# A nanobody against a Bacteroidales OmpA/MotB domain protein

An arginine on a loop of the target, an OmpA/MotB domain protein from Bacteroidales, meets both an aspartate and a tyrosine of the starting nanobody. All structures and binding outcomes here are computed predictions, not measurements.

Target sequence: MANNKIKVTGRAQNSTALGIVHAYIQMFPKTTLADLRRAFPNDIAPDKGVDELFLPVAEAEARNAKSDMSLYFVKGERPLNLADGTKIALSQIWTAKSLANLVAVAEKIGIEAETNKDSGKNFNASGFFIEYLNGWKPDAPKKGCLGMLALLTMVGGGAAWWLIG

Starting nanobody: QVQLQESGGGSVQAGGSLRLSCVASGSTISTYDMDWYRQAPGKQRELVAGISSSGRTNYGDFVKGRFTISRDNAKNTVYLQMDSLKPEDTAVYYCAAARSYLNNIEDDYWGHGTQVTVSS

Numbering runs sequentially along each chain, without an antibody scheme. The arginine is target Arg11, which forms a salt bridge with binder Asp35 and a hydrogen bond with binder Tyr37. Each candidate carries one mutation and is compared with the template, the best design so far.

## CDR2 and the loop around target Lys117

What does p.Asn58Thr do in CDR2?

Result: Predicted affinity is much lower, and the template stays. Binder Asn58 rests against target Lys117, whereas the threonine candidate cannot be placed confidently on the target. Threonine branches close to the backbone and may fit this spot poorly.

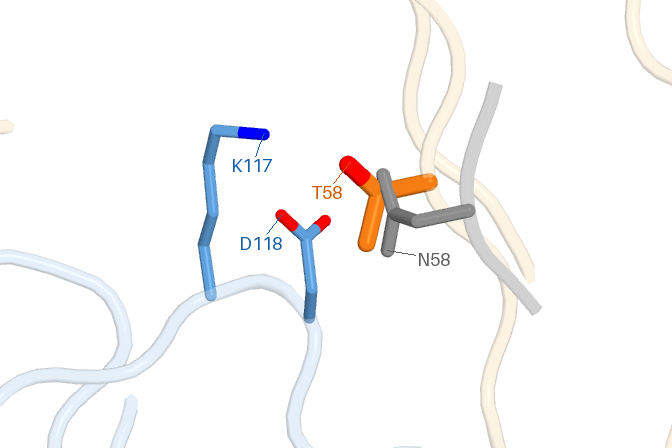
The p.Asn58Thr site is shown with the old side chain in gray, the new one in orange, and target Lys117 and Asp118 in blue. Each close-up shows one of several predicted models, with close polar atoms joined by dashes; the discussion ignores those that don't recur across predictions.

How does the neighboring p.Tyr59Arg fare?

Result: It is expected to reduce affinity greatly and is dropped. Both tyrosine and arginine only graze target Gly120, but binder Asn58 loses its packing against target Lys117. The aromatic ring may help hold CDR2 in position.

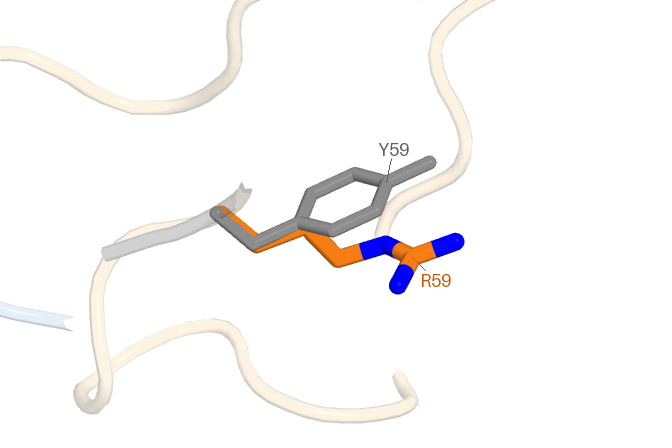
The p.Tyr59Arg site is shown with the old binder laid onto the new pose.

What about lysine at position 58, p.Asn58Lys?

Result: Predicted affinity is far lower, so asparagine remains. Its contact with target Lys117 gives way to an uncertain binding arrangement. Two lysines could repel, but neutral threonine also fares badly, suggesting that asparagine's particular shape and polarity matter.

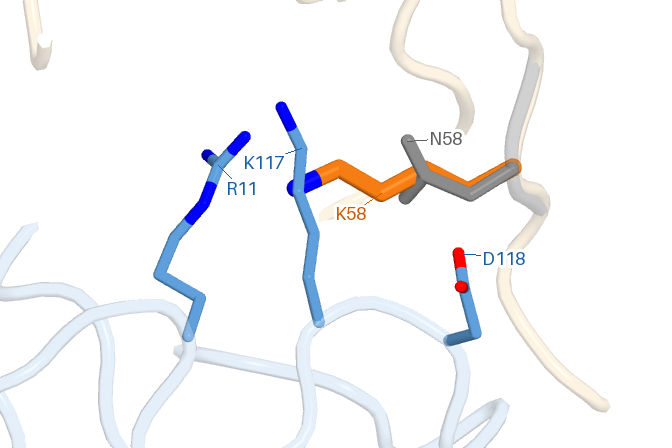
The p.Asn58Lys candidate is laid onto the earlier design's pose, with target Arg11, Lys117 and Asp118.

## CDR3 and CDR1 around target Arg11

What follows from p.Ile105Val in CDR3?

Result: A large drop in affinity is predicted, and the template is unchanged. Binder Ile105 lies against target Ala12 and hydrogen-bonds through its backbone to target Asn14. Valine yields no reliable complex, so isoleucine's extra carbon may be needed to seat the loop.

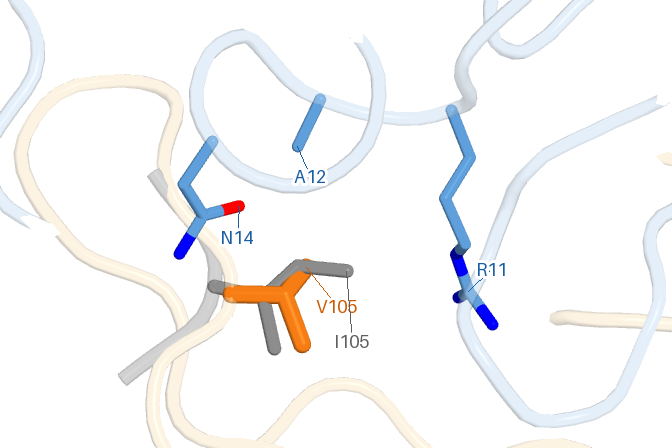
This view shows p.Ile105Val with target Arg11, Ala12 and Asn14.

How does p.Ala98Leu, near the start of CDR3, compare?

Result: Predicted affinity is higher, and this candidate becomes the template. Alanine has no lasting target contact, while leucine brushes target Arg11. Backbone hydrogen bonds also appear from binder Glu106 to target Gln92 and from binder Asp108 to target Lys75. The larger side chain may work mainly by settling CDR3 into place.

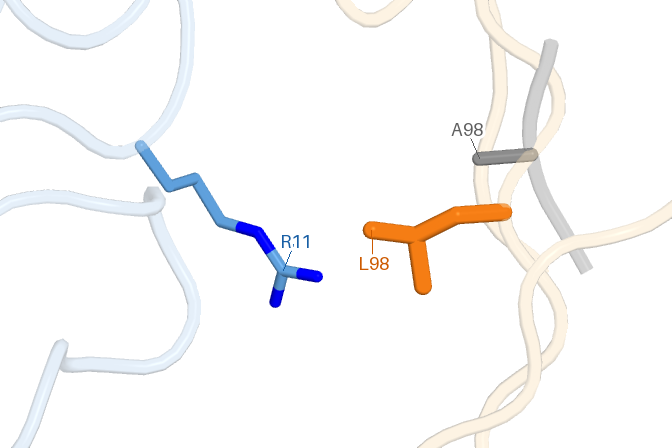
This view shows p.Ala98Leu with target Arg11.

What happens with p.Asp35Ser in CDR1?

Result: The mutation is expected to reduce affinity sharply and is not kept. Binder Asp35 pairs with the positive charge of target Arg11, and with serine the model finds no convincing placement. A short, neutral side chain probably cannot replace that salt bridge.

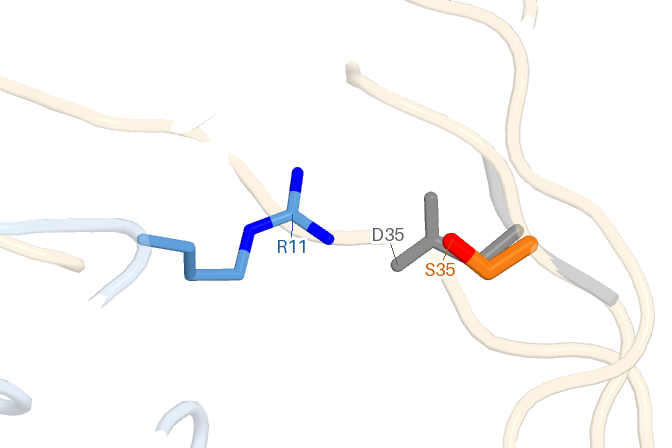
Target Arg11 is drawn beside p.Asp35Ser.

And what of p.Asp33Leu, in the same loop?

Result: Predicted affinity is much lower, so aspartate stays. Leucine trades a salt bridge with target Lys117 for packing against target Arg11. Packing is also lost between binder Asp61 and target Gly120, and between binder Ile105 and target Arg11. The new nonpolar contact seems a poor substitute for the charge pair.

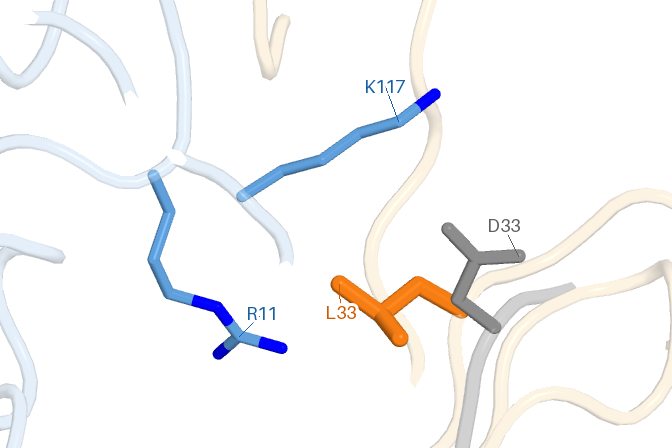
Target Arg11 and Lys117 are drawn beside p.Asp33Leu.

## Charged positions in CDR3 and CDR2

What does the CDR3 charge reversal p.Asp107Lys do?

Result: It is expected to reduce affinity greatly, and the template stands. Binder Asp107 lightly touches target Ser70 and Lys75, but lysine holds no consistent contact. Neighboring binder Asp108 also loses its backbone hydrogen bond and salt bridge to Lys75. Repulsion between the lysines is a plausible cause.

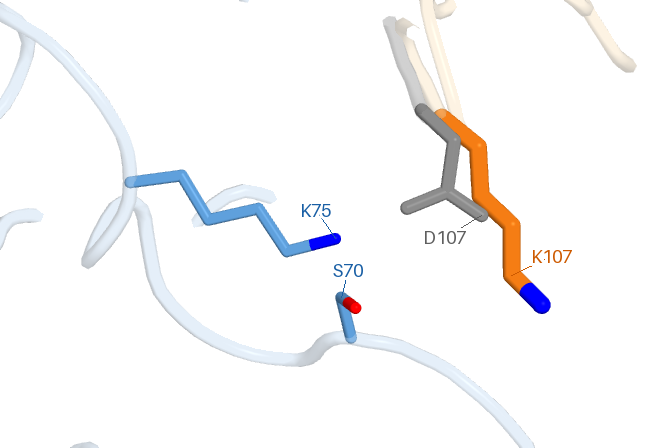
This close-up shows p.Asp107Lys with target Ser70 and Lys75.

How does p.Glu106Ile fare, one position earlier?

Result: It is expected to enhance affinity and joins Leu98 in the template. The backbone hydrogen bond to target Gln92 persists, and isoleucine adds packing against target Met69. Binder Tyr101 also regains the Met69 contact it has in the starting design. Methionine's nonpolar side chain probably suits isoleucine better than charged glutamate.

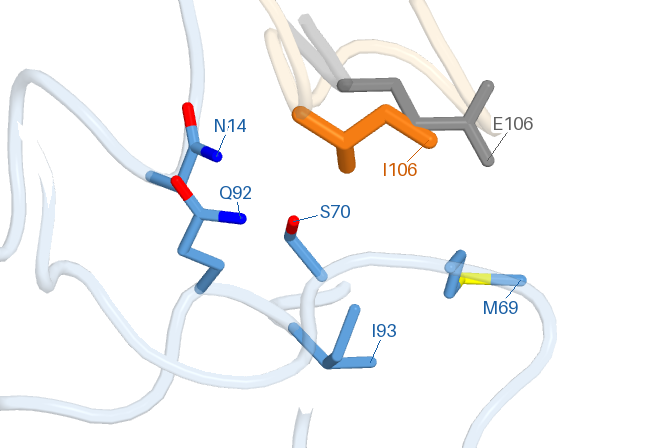
This close-up shows p.Glu106Ile with target Asn14, Met69, Ser70, Gln92 and Ile93.

What is the effect of p.Arg56Lys in CDR2?

Result: Predicted affinity is about the same, and the template keeps arginine. Binder Arg56 forms a salt bridge with target Asp118, while lysine finds no stable partner. That bridge apparently contributes little, perhaps because water competes for both charges.

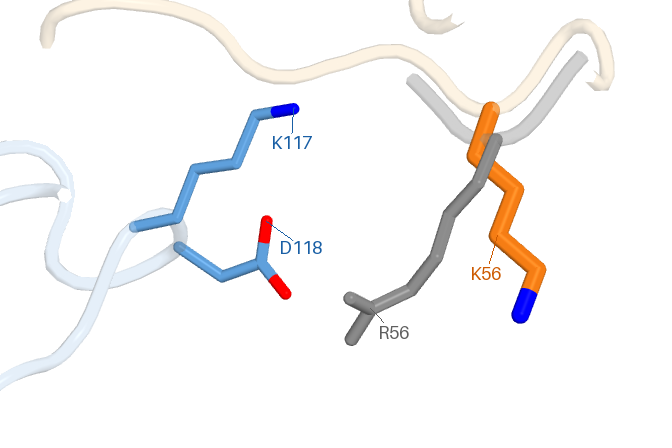
Target Lys117 and Asp118 appear with p.Arg56Lys.

## The loops facing target Gln13, Arg78 and Arg11

What comes of p.Asn103Gly in CDR3?

Result: Predicted affinity is far lower, and the candidate is set aside. Glycine keeps the backbone-to-backbone hydrogen bond with target Gln13 but loses asparagine's packing against it. Binder Tyr37 loses a hydrogen bond to the backbone of target Asn124, and binder Asp61 exchanges packing against target Gly120 for a backbone hydrogen bond to target Asn122. The missing side chain, added flexibility or both may be responsible.

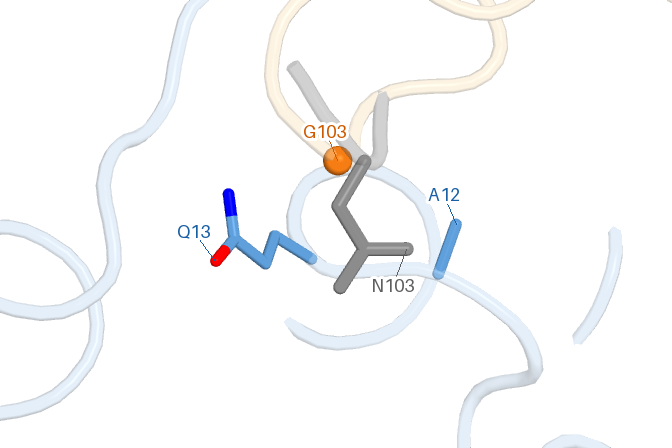
Target Ala12 and Gln13 appear with p.Asn103Gly.

How does the adjacent p.Leu102Ala compare?

Result: Little change in affinity is expected, and leucine is retained. Binder Leu102 hydrogen-bonds to target Gln13 through its backbone, while alanine only skims target Gln13 and Trp94. Neither that bond nor leucine's bulk seems essential.

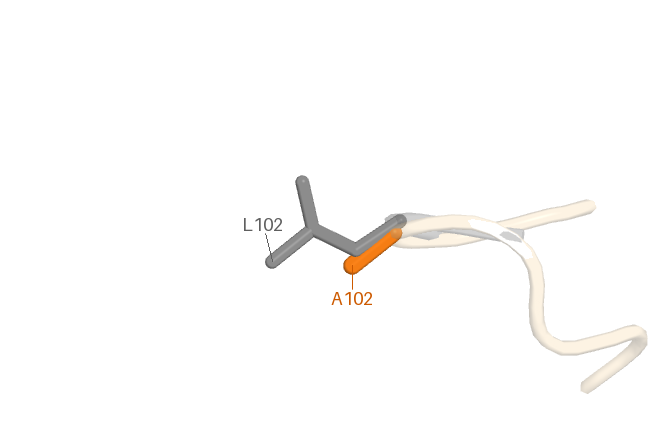
The p.Leu102Ala site is shown close up.

What does p.Asp108Ile do, further along CDR3?

Result: Predicted affinity is higher, making this the new template. Aspartate's salt bridges to target Lys75 and Arg78 disappear, along with its backbone hydrogen bond to Lys75, and isoleucine makes only glancing contact with target Arg78 and Ala125. Binder Tyr37 also loses its hydrogen bond and packing with target Asn124. In return, binder Leu47 packs against target Arg11, and binder Ile106 against target Gln92. The interface may settle differently, but these contacts do not clearly explain the gain.

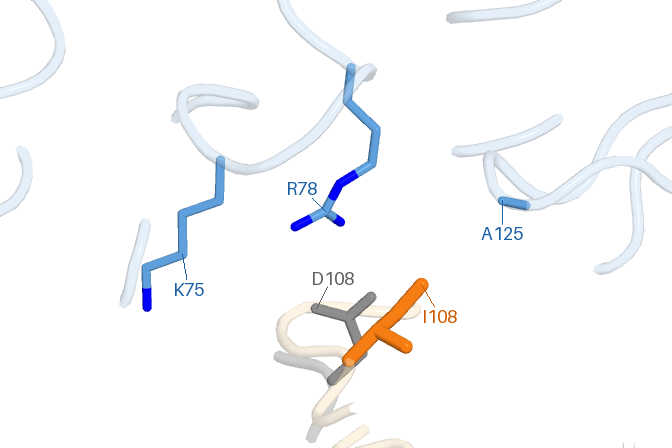
This view shows p.Asp108Ile with target Lys75, Arg78 and Ala125.

What about aspartate at position 103, p.Asn103Asp?

Result: Predicted affinity is essentially unchanged, so asparagine stays. Aspartate preserves both the backbone hydrogen bond and the packing with target Gln13, although binder Ile106 no longer packs against target Gln92. Together with the glycine candidate, this suggests that side-chain shape matters more than charge here.

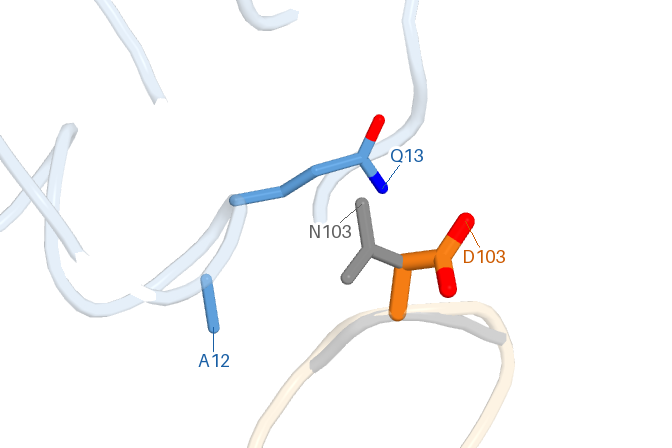
This view shows p.Asn103Asp with target Ala12 and Gln13.

How does p.Asp35Gly fare in CDR1?

Result: It is expected to reduce affinity steeply and is not adopted. Glycine cannot form the salt bridge to target Arg11, and no dependable complex emerges. As with serine, loss of the carboxylate is the likely cause.

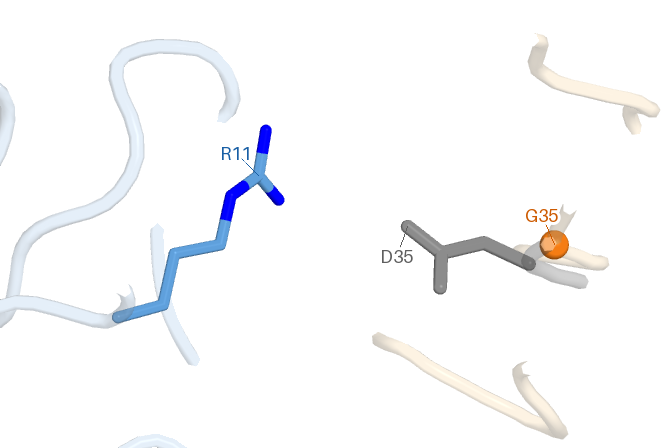
Target Arg11 is drawn beside p.Asp35Gly.

## The whole interface

The best design combines p.Ala98Leu, p.Glu106Ile and p.Asp108Ile. Its predicted affinity is far higher than that of the starting nanobody, and its interface is modelled with confidence.

Final nanobody: QVQLQESGGGSVQAGGSLRLSCVASGSTISTYDMDWYRQAPGKQRELVAGISSSGRTNYGDFVKGRFTISRDNAKNTVYLQMDSLKPEDTAVYYCAALRSYLNNIIDIYWGHGTQVTVSS

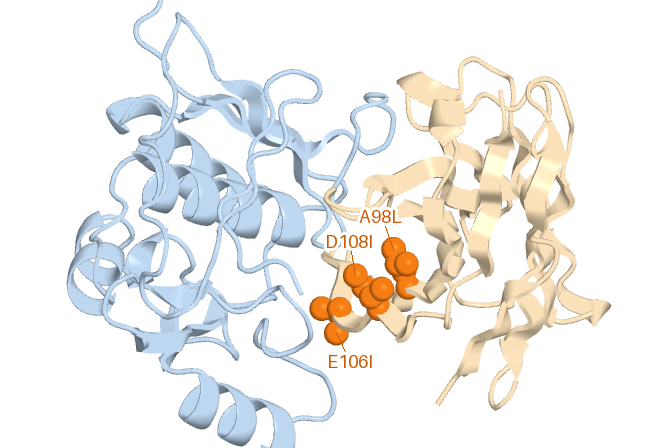
The final complex shows the target in pale blue, the binder in pale orange, and side chains that differ from the start as orange spheres.

The predictions favor a binder that surrounds target Arg11, with aspartate at position 35, a hydrogen bond from Tyr37, and packing from Leu47 and Ile105. Binder residues 102 to 106 make hydrogen bonds to target Gln13, Asn14, Gln92 and Trp94, largely involving backbone atoms. Framework residues, untested by mutation, lie along the target loop from Gly120 to Ala125.

In CDR3, the favored side chains are nonpolar leucine at 98, isoleucine at 105, 106 and 108, and asparagine or aspartate at 103. Aspartate is preferred at 107, where it forms a salt bridge with target Lys75 in the final model. Binder Asp33, Asn58 and Tyr59 also look worth keeping, although they are not among the final model's main contacts, while positions 56 and 102 tolerate the mutations tried.

The predictions argue against removing the binder's negative charge at 33 or 35, placing lysine at 107, shortening Ile105, or putting glycine at 103.